The target is the ribosomal subunit interface protein from Candidatus Curtissbacteria.

Target sequence: MKVSITAIHLKEFPKAKEYAQSKIESLAKYHPHLEAVNVRLIGKKSHRGQEQDYYCELIIHIPKHRIEILDSERAINKAIDKAIERAKKTLVRYKEKGISKKHKAAIRAKTVRRI

Starting binder, a nanobody numbered straight along the chain: QVQLQESGGGLVQAGGSLRLSCAASGSVSSIFAMGWYRQAPGKQRELVAHSTKSGYLNYADSVKGRFTISRDNAKNTVYLQMNSLKPEDTAVYYCNAFRFDSSGGIIDYWGQGTQVTVSS

Backbone model:
Amino acid sequence: MKVSITAIHLKEFPKAKEYAQSKIESLAKYHPHLEAVNVRLIGKKSHRGQEQDYYCELIIHIPKHRIEILDSERAINKAIDKAIERAKKTLVRYKEKGISKKHKAAIRAKTVRRI
Amino acid sequence: QVQLQESGGGLVQAGGSLRLSCAASGSVSSIFAMGWYRQAPGKQRELVAHSTKSGYLNYADSVKGRFTISRDNAKNTVYLQMNSLKPEDTAVYYCNAFRFDSSGGIIDYWGQGTQVTVSS
């Protein structure tokens, strides 16, 4: 599994990266063919001491599928946690599809990109 | 609110080994990672190794394969086993623990430092 972690406008990136990397290690057990996870950690610029939203974007590659997740929280570690929990659920759904022969309306696990 | 007590270190010949210890006390439940930084004279402090609560291990490239970090969760203690020591490993080694605050800021705790000197 390949992992790439980058950041935009994030002061404490080295330790936030370490947090993200520890959480991503857990994803491999939810799908047998997890190929890559690309992570982008996004902080907003401070606005005169105002609260700042943080974002975690995951782009996850499994055979024949690309999963995109974008979540936000008031803290970067919480944004990472939220994105990772959605990733776990989505990977389990794709693994179960590979086992089940049941017909379902084609559901692509798309996360609408938020602005 | 977190105190770090470190020990181990000293003078050793190149190719030798040392084991560092660091015990955490106080408000330890919120600590995300514990480990070691080092600082050589005239250089910036650099990460050596961290161990997270979940068991993820992070090593600097310069020490991979030679140093091993381990953790005793019951004692809130981390150990750094340093093998195949080189003169360039000479530095003050600082125990570090960090956590996130409610706003996602990083709170660091530091030990007093222990000198490791590797003679050629």

Every structure and every outcome below was computed by a model; none was measured in an experiment.

S30G/I106A was the first mutant, and it was predicted to make binding no different. The starting design therefore stayed the best design so far. S30, in the binder's CDR1, had no steady contact with the target, and neither did G30. I106, in CDR3, packed against the target's E12 and K15; the smaller A106 kept only K15. The binder's F100 picked up a contact with K15, which may have made up for part of that loss.

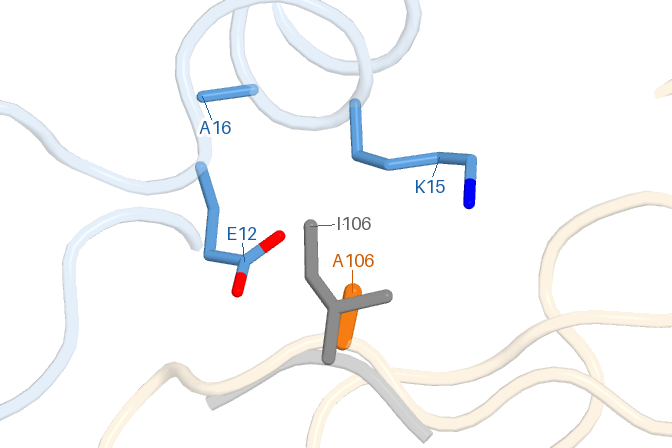
I106A in close-up, with the old side chain in gray, the new one in orange and the target's E12, K15 and A16 in blue. In every panel, a dashed line is a polar contact in that particular model; the description keeps to bonds found in a majority of the models.

The next mutant was F32S/G104P, classified by the prediction as affinity-reducing. Neither mutation was kept. F32, in CDR1, had packed on the target's Y19, while G104, in CDR3, had only brushed A75, I76 and N77. The model could not place this mutant reliably on the target, so its new contacts are unknown. Serine is small and polar and cannot replace the ring of F32, which probably contributed, but the effect of G104P was not separated from it.

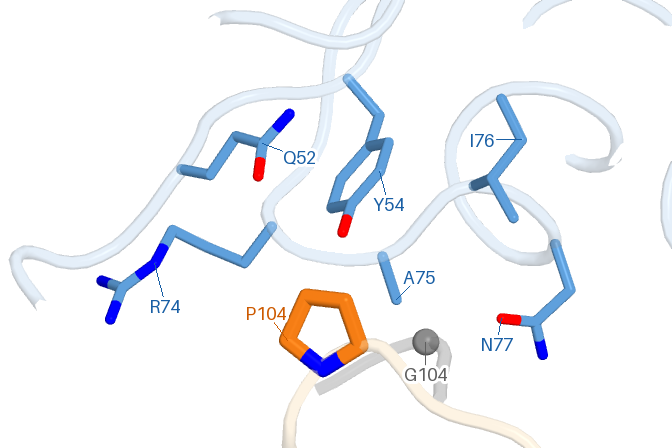
G104P laid onto the earlier design's pose, near the target's R74, A75, I76 and N77.

Entry note for F32M/F98R: this variant was predicted to bind the target less tightly than the best design so far, and it was dropped. F32 had packed on the target's Y19, and F98, in CDR3, on K15. No dependable placement came out for the mutant. R98 would bring a positive charge to a spot where the phenylalanine had rested on a positively charged lysine, a likely source of repulsion. M32 also gave up an aromatic ring, and the two effects can't be told apart.

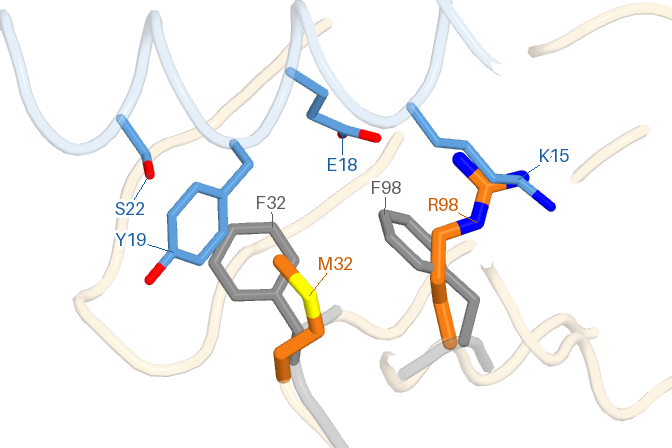
F32M and F98R laid onto the earlier design's pose, with the target's K15, E18, Y19 and S22.

Y56S/F98V was predicted to make binding weaker, so the starting design was still the one to beat. Y56, in CDR2, had covered a stretch of the target's helix, packing on E18, Q21, S22 and E25. F98 had packed on K15. The mutant's position on the target was too uncertain to read contacts from. Both mutations replaced a large aromatic side chain with a smaller one, and the likely cost was lost contact area, though how much each contributed is unknown.

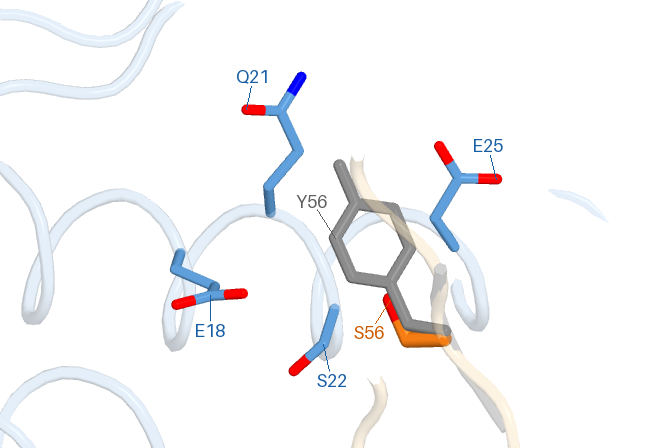
Y56S laid onto the earlier design's pose, with the target's E18, Q21, S22 and E25.

Mutant Y56S/F100D came next; its predicted classification was affinity-reducing, and it was not carried forward. Y56 had the same broad contact as before. F100, in CDR3, had packed on the target's Y19, I76 and N77. Again the model gave no trustworthy arrangement. D100 is small and charged, so it probably could not stand in for a ring lying against Y19 and I76, but Y56S was present too and may have done some of the harm.

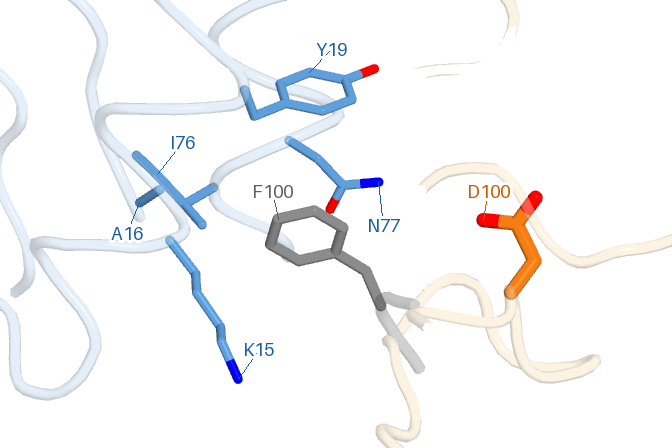
F100D laid onto the earlier design's pose, with the target's K15, A16, Y19, I76 and N77.

The F98W/I106V variant of this binder was predicted to bind the target far more tightly than the best design so far. It became the new best design, and both mutations were carried forward. W98 still packed on the target's K15 and added a hydrogen bond to E18. V106 kept the packing of I106 on E12 and K15. In CDR2, the binder's T52 now packed on S22 and hydrogen-bonded to it, and S54 hydrogen-bonded to S22 as well. Tryptophan is large and aromatic yet can also hydrogen-bond, which probably helped, but this mutant alone does not separate it from I106V.

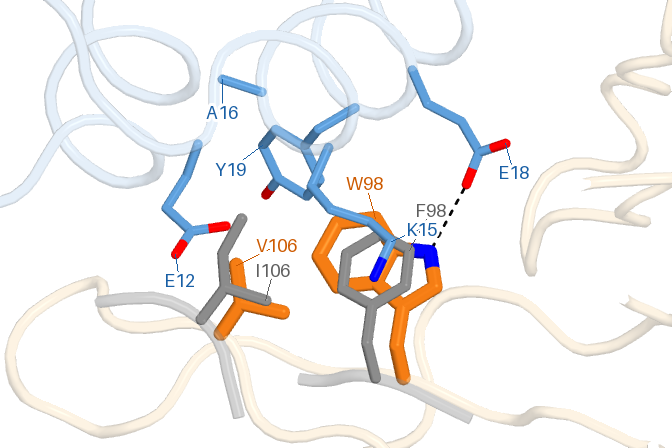
F98W and I106V in close-up, with the target's E12, K15, A16, E18 and Y19.

Y56F/W98F was predicted to make binding much weaker, so W98 and Y56 both stayed. F56 held the same neighbors as Y56: the target's Q21, S22 and E25. F98 packed on K15 and E18 but no longer had the hydrogen bond to E18, and the binder's T52 lost its contacts with E18 and S22. Phenylalanine has no polar group in its side chain, which explains the missing bond at position 98. The contacts show no cost for Y56F, though one can't be excluded.

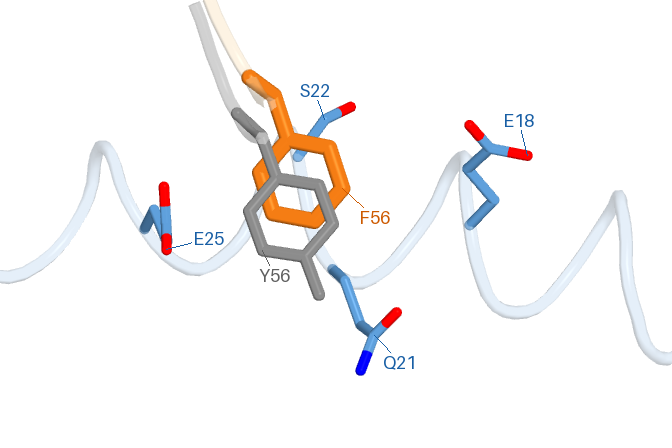
Y56F in close-up, with the target's E18, Q21, S22 and E25.

For mutant T52K/S54K the predicted classification was strongly affinity-reducing, and the best design so far was unchanged. Both residues sit in CDR2. T52 had packed on the target's E18 and S22 and hydrogen-bonded to S22; S54 had hydrogen-bonded to S22. With the two lysines, the model found no binding arrangement it could stand behind. Lysine is much longer than threonine or serine and positively charged, so it probably did not fit where two short hydroxyl side chains had met S22.

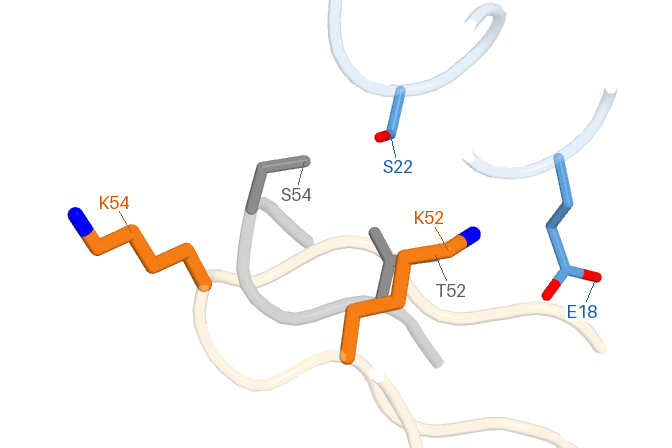
T52K and S54K in close-up, with the target's E18 and S22.

Entry note for L57T/W98F: this variant was predicted to bind the target far less tightly than the best design so far, and W98 stayed once more. L57, in CDR2, had no steady contact with the target, and T57 had none either. F98 packed on the target's K15 and E18 without the hydrogen bond to E18. The binder's F32 and T52 lost packing on E18, and T52 its hydrogen bond to S22. This was the second large predicted loss with W98F, each time beside a different partner, so the tryptophan probably matters in its own right.

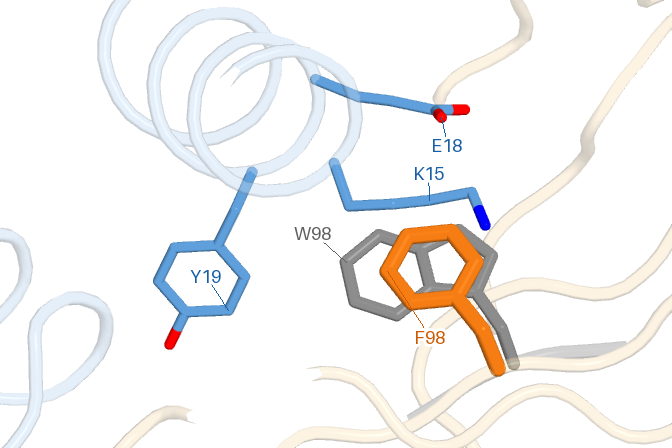
W98F in close-up, with the target's K15, E18 and Y19.

S54T/S103V was predicted to make binding stronger, and it became the new best design with both mutations carried forward. S54 had hydrogen-bonded to the target's S22. T54 kept that bond, and its side chain added another to the backbone of S22. S103, in CDR3, grazed R74 and A75, and V103 did no more. Elsewhere the binder's F100 gained packing on I76, while F32 lost its contact with E18. The extra bond at T54 is the likelier reason for the gain, but S103V was not tested apart from it.

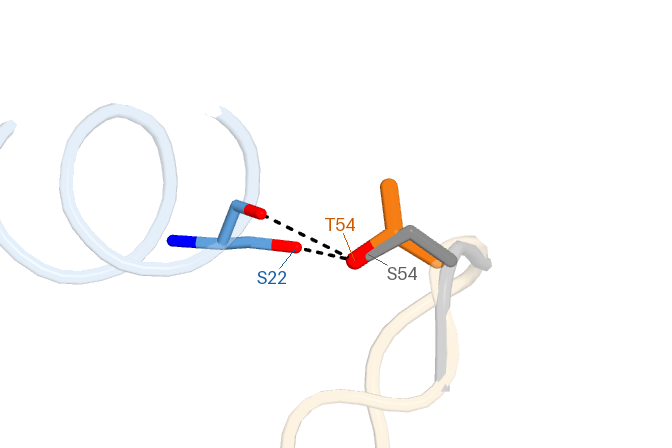
S54T in close-up, with the target's S22.

Mutant T54S/W98H followed, its predicted classification strongly affinity-reducing, and the best design so far was kept. T54 had its two hydrogen bonds to the target's S22. W98 had packed on K15 and Y19 and hydrogen-bonded to E18. What replaced these contacts is unknown, because the mutant could not be placed with any certainty. Histidine is aromatic and polar but smaller than tryptophan, so it probably covered less of the target. T54S also undid a mutation that had come with a gain, so the blame may be shared.

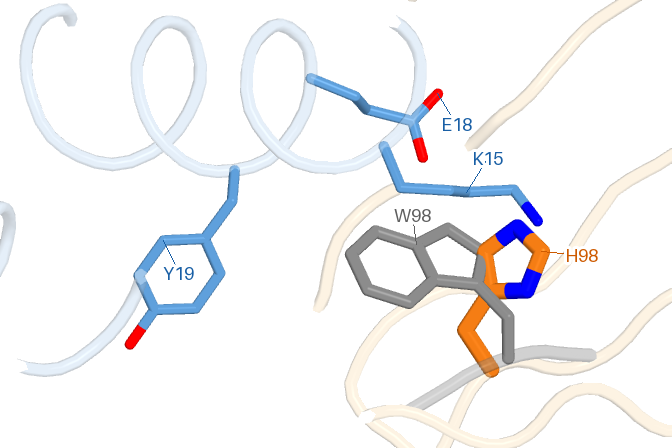
W98H laid onto the earlier design's pose, with the target's K15, E18 and Y19.

The T54N/Y56N variant of this binder was predicted to bind the target far less tightly than the best design so far, and neither mutation was kept. N54 only skimmed the target's S22 and K23, and both hydrogen bonds of T54 were gone. N56 packed on S22 and hydrogen-bonded to E25, but it no longer packed on Q21 or E25 as Y56 had. The binder's W98 gained packing on E18 while T52 lost it. One new polar contact probably did not repay the lost ring and the lost bonds.

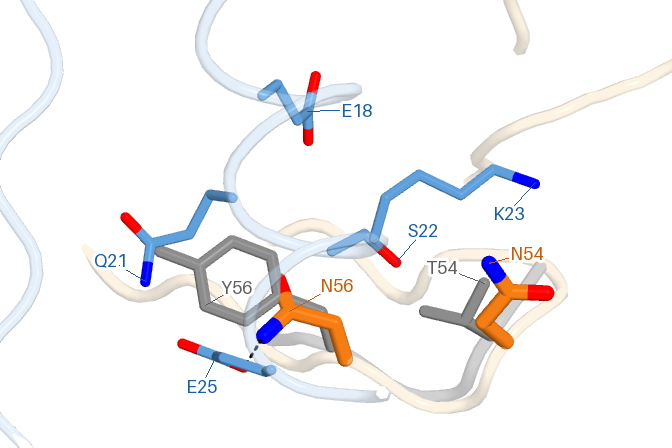
Y56N and T54N in close-up, with the target's E18, Q21, S22, K23 and E25.

Y56D/V106I was predicted to make binding much weaker, and it was set aside. Y56 had packed on the target's Q21, S22 and E25, and V106 on E12 and K15. The model did not settle on a believable position for the mutant. D56 would put a negative charge near the negatively charged E25 and remove the ring, a likely reason for the loss. V106I restored the residue of the starting design, and its own effect can't be read from this pair.

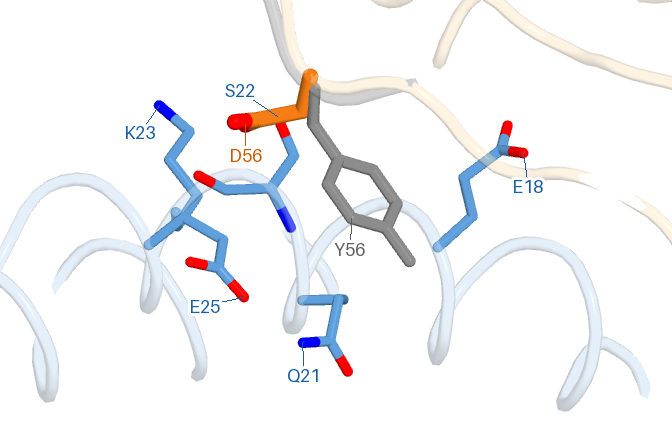
Y56D laid onto the earlier design's pose, with the target's E18, Q21, S22, K23 and E25.

Mutant W98H/D108E was also classified by the prediction as strongly affinity-reducing, leaving the best design so far in place. W98 had its packing on the target's K15 and Y19 and its hydrogen bond to E18. D108, in CDR3, had a salt bridge with K15. The mutant's contacts could not be resolved. Glutamate keeps the negative charge of aspartate, so the smaller ring of H98 looks the likelier problem, but the longer side chain of E108 could also have disturbed the fit.

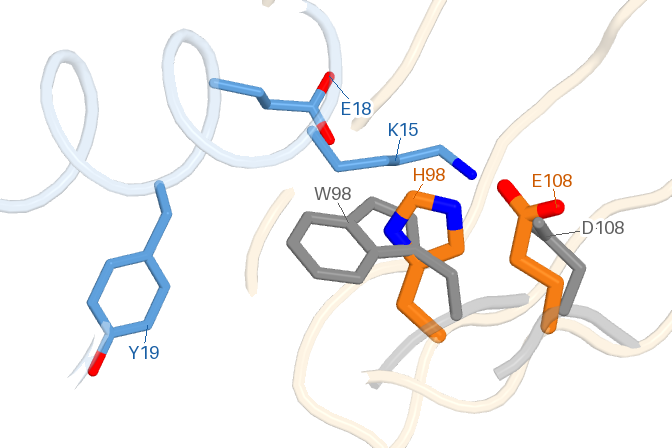
W98H and D108E laid onto the earlier design's pose, with the target's K15, E18 and Y19.

Entry note for F100Y/I107V: this variant was predicted to bind the target more tightly than the best design so far. It took over as the new best design, with both mutations carried forward. F100 had packed on the target's Y19, I76 and N77; Y100 packed on Y19 and N77 only. I107, in CDR3, had no steady contact with the target, and neither did V107. The listed contacts don't explain the gain, since they shrank slightly. What can be said is that tyrosine kept the aromatic ring at position 100.

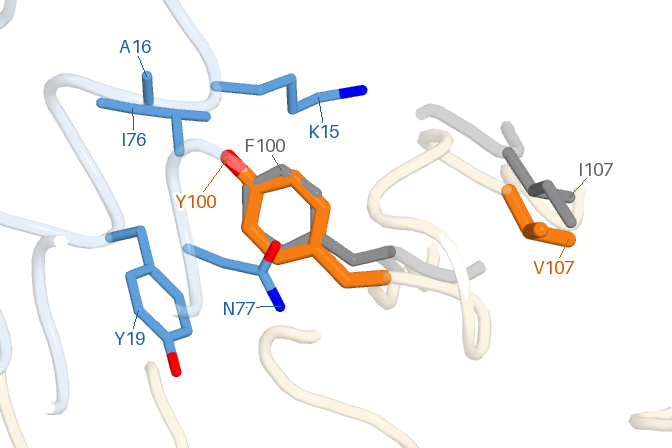
F100Y and I107V in close-up, with the target's K15, A16, Y19, I76 and N77.

G104S/D108Q was predicted to make binding much weaker, and both original residues stayed. G104 had lightly touched the target's A75 and N77, and D108 had its salt bridge with K15. The model lost track of a reliable pose here as well. Glutamine is uncharged and cannot form a salt bridge with K15, which probably accounts for part of the loss. G104S may have added to it.

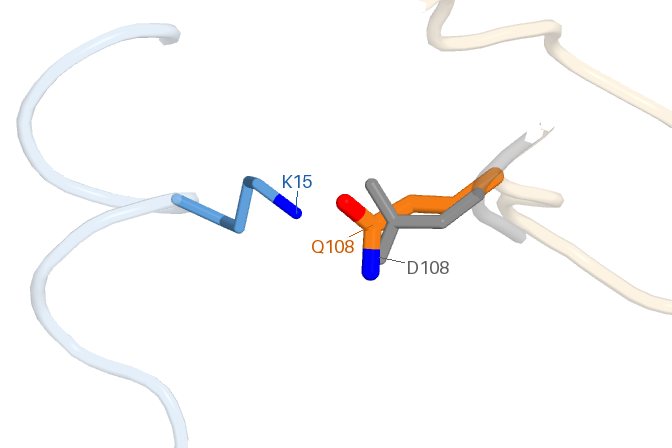
D108Q laid onto the earlier design's pose, with the target's K15.

Mutant T52N/D108E had a predicted classification of affinity-reducing and was not carried forward. N52 made only slight contact with the target's E18 and S22, without the packing and hydrogen bond of T52. E108 kept the salt bridge with K15 and packed on it too. The binder's T54 lost both hydrogen bonds to S22 and F32 lost packing on S22, while W98 gained packing on E18. Since the salt bridge survived, the loss probably came more from the weakened contacts around S22.

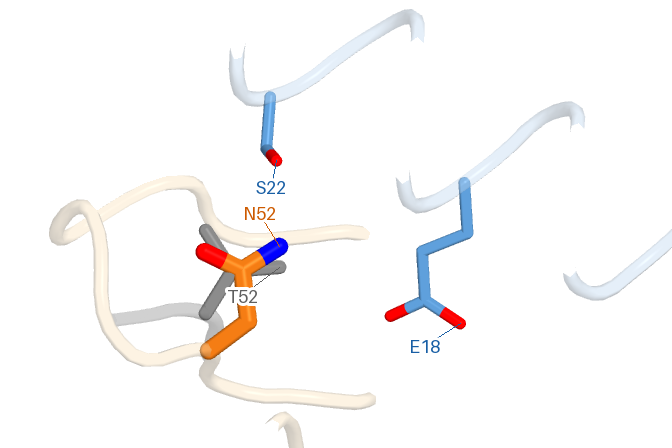
T52N in close-up, with the target's E18 and S22.

The Y56V/V106F variant of this binder was predicted to bind the target far less tightly than the best design so far, and it was rejected. Y56 had packed on the target's Q21, S22 and E25, and V106 on E12 and K15. No contacts can be given for the mutant, whose placement was unreliable. V56 is smaller and has no ring, and F106 is bulkier than valine, so either a lost contact or a crowded one could be responsible.

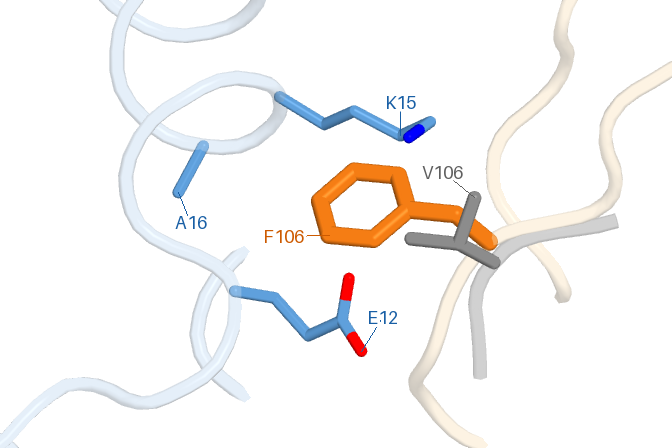
V106F in close-up, with the target's E12, K15 and A16.

T54I/Y100L was predicted to make binding much weaker, and the best design so far kept T54 and Y100. I54 packed on the target's K23 and had none of the hydrogen bonds of T54 to S22, as expected for a side chain with no polar group. L100 still packed on Y19 and N77, but without an aromatic ring. The whole binder shifted on the target, and V106 lost its packing on E12. The two mutations were not separated.

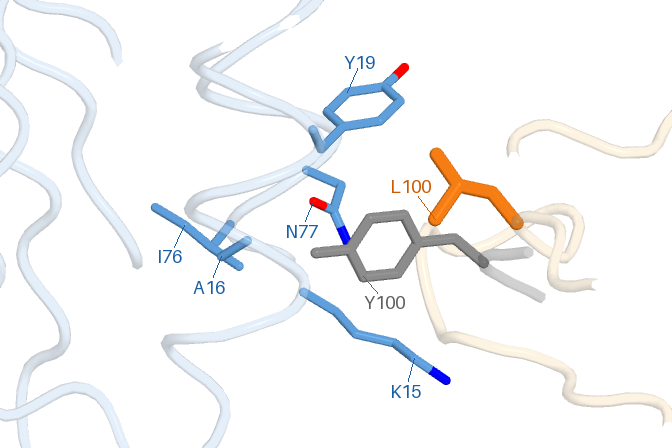
Y100L in close-up, with the target's K15, A16, Y19, I76 and N77.

The best design overall was the F100Y/I107V mutant, which also carried F98W, I106V, S54T and S103V. It was predicted to bind far more tightly than the starting design.

Final binder sequence: QVQLQESGGGLVQAGGSLRLSCAASGSVSSIFAMGWYRQAPGKQRELVAHSTKTGYLNYADSVKGRFTISRDNAKNTVYLQMNSLKPEDTAVYYCNAWRYDSVGGVVDYWGQGTQVTVSS

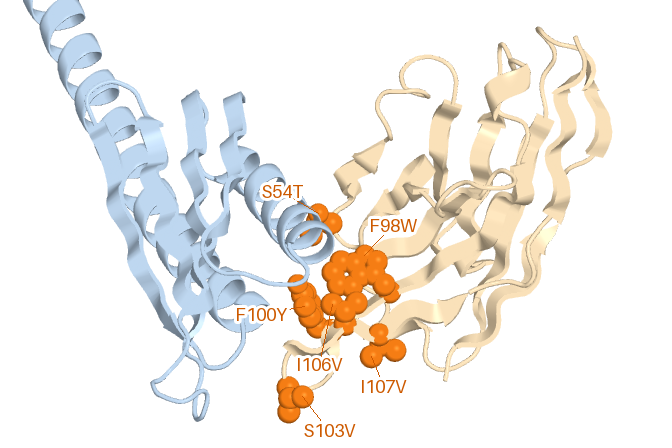
The whole final complex, with the target in pale blue, the binder in pale orange and the side chains that differ from the start as orange spheres.

For this target, the predictions favor a binder that lies along the helix from K15 to E25 and also reaches E12 and the stretch around I76 to K78. Position 98 carries much of the interface and wants tryptophan, which packs on K15 and Y19 and hydrogen-bonds to E18. Phenylalanine there went with a large predicted loss twice, and histidine, arginine and valine also appeared only in weaker mutants. Position 56 wants tyrosine against Q21, S22 and E25. Serine, asparagine, aspartate, valine and even phenylalanine all came with losses, though always beside a second mutation.

At positions 52 and 54, the predictions favor threonine, a short side chain that can hydrogen-bond to S22. Lysine or asparagine at either position, and isoleucine at 54, are best avoided. Position 100 wants an aromatic ring against Y19: tyrosine came with a gain, aspartate and leucine with losses. Phenylalanine at position 32 also packs on Y19, and serine and methionine there fared worse in company. Position 108 wants a negative charge for K15, and aspartate is the safer choice, since glutamate kept the salt bridge once but appeared only in weaker mutants.

Position 106 suits a modest hydrophobic side chain near E12 and K15. Valine is in the best design, alanine cost little in its one trial, and phenylalanine is doubtful. Glycine at 104 is best left alone, as proline and serine both came with losses. H50 and N58, which hydrogen-bond to E18, were never changed, so the case for keeping them rests on their contacts alone. The parts played by S103V and I107V remain open, because each arrived with a partner and neither made a firm contact with the target.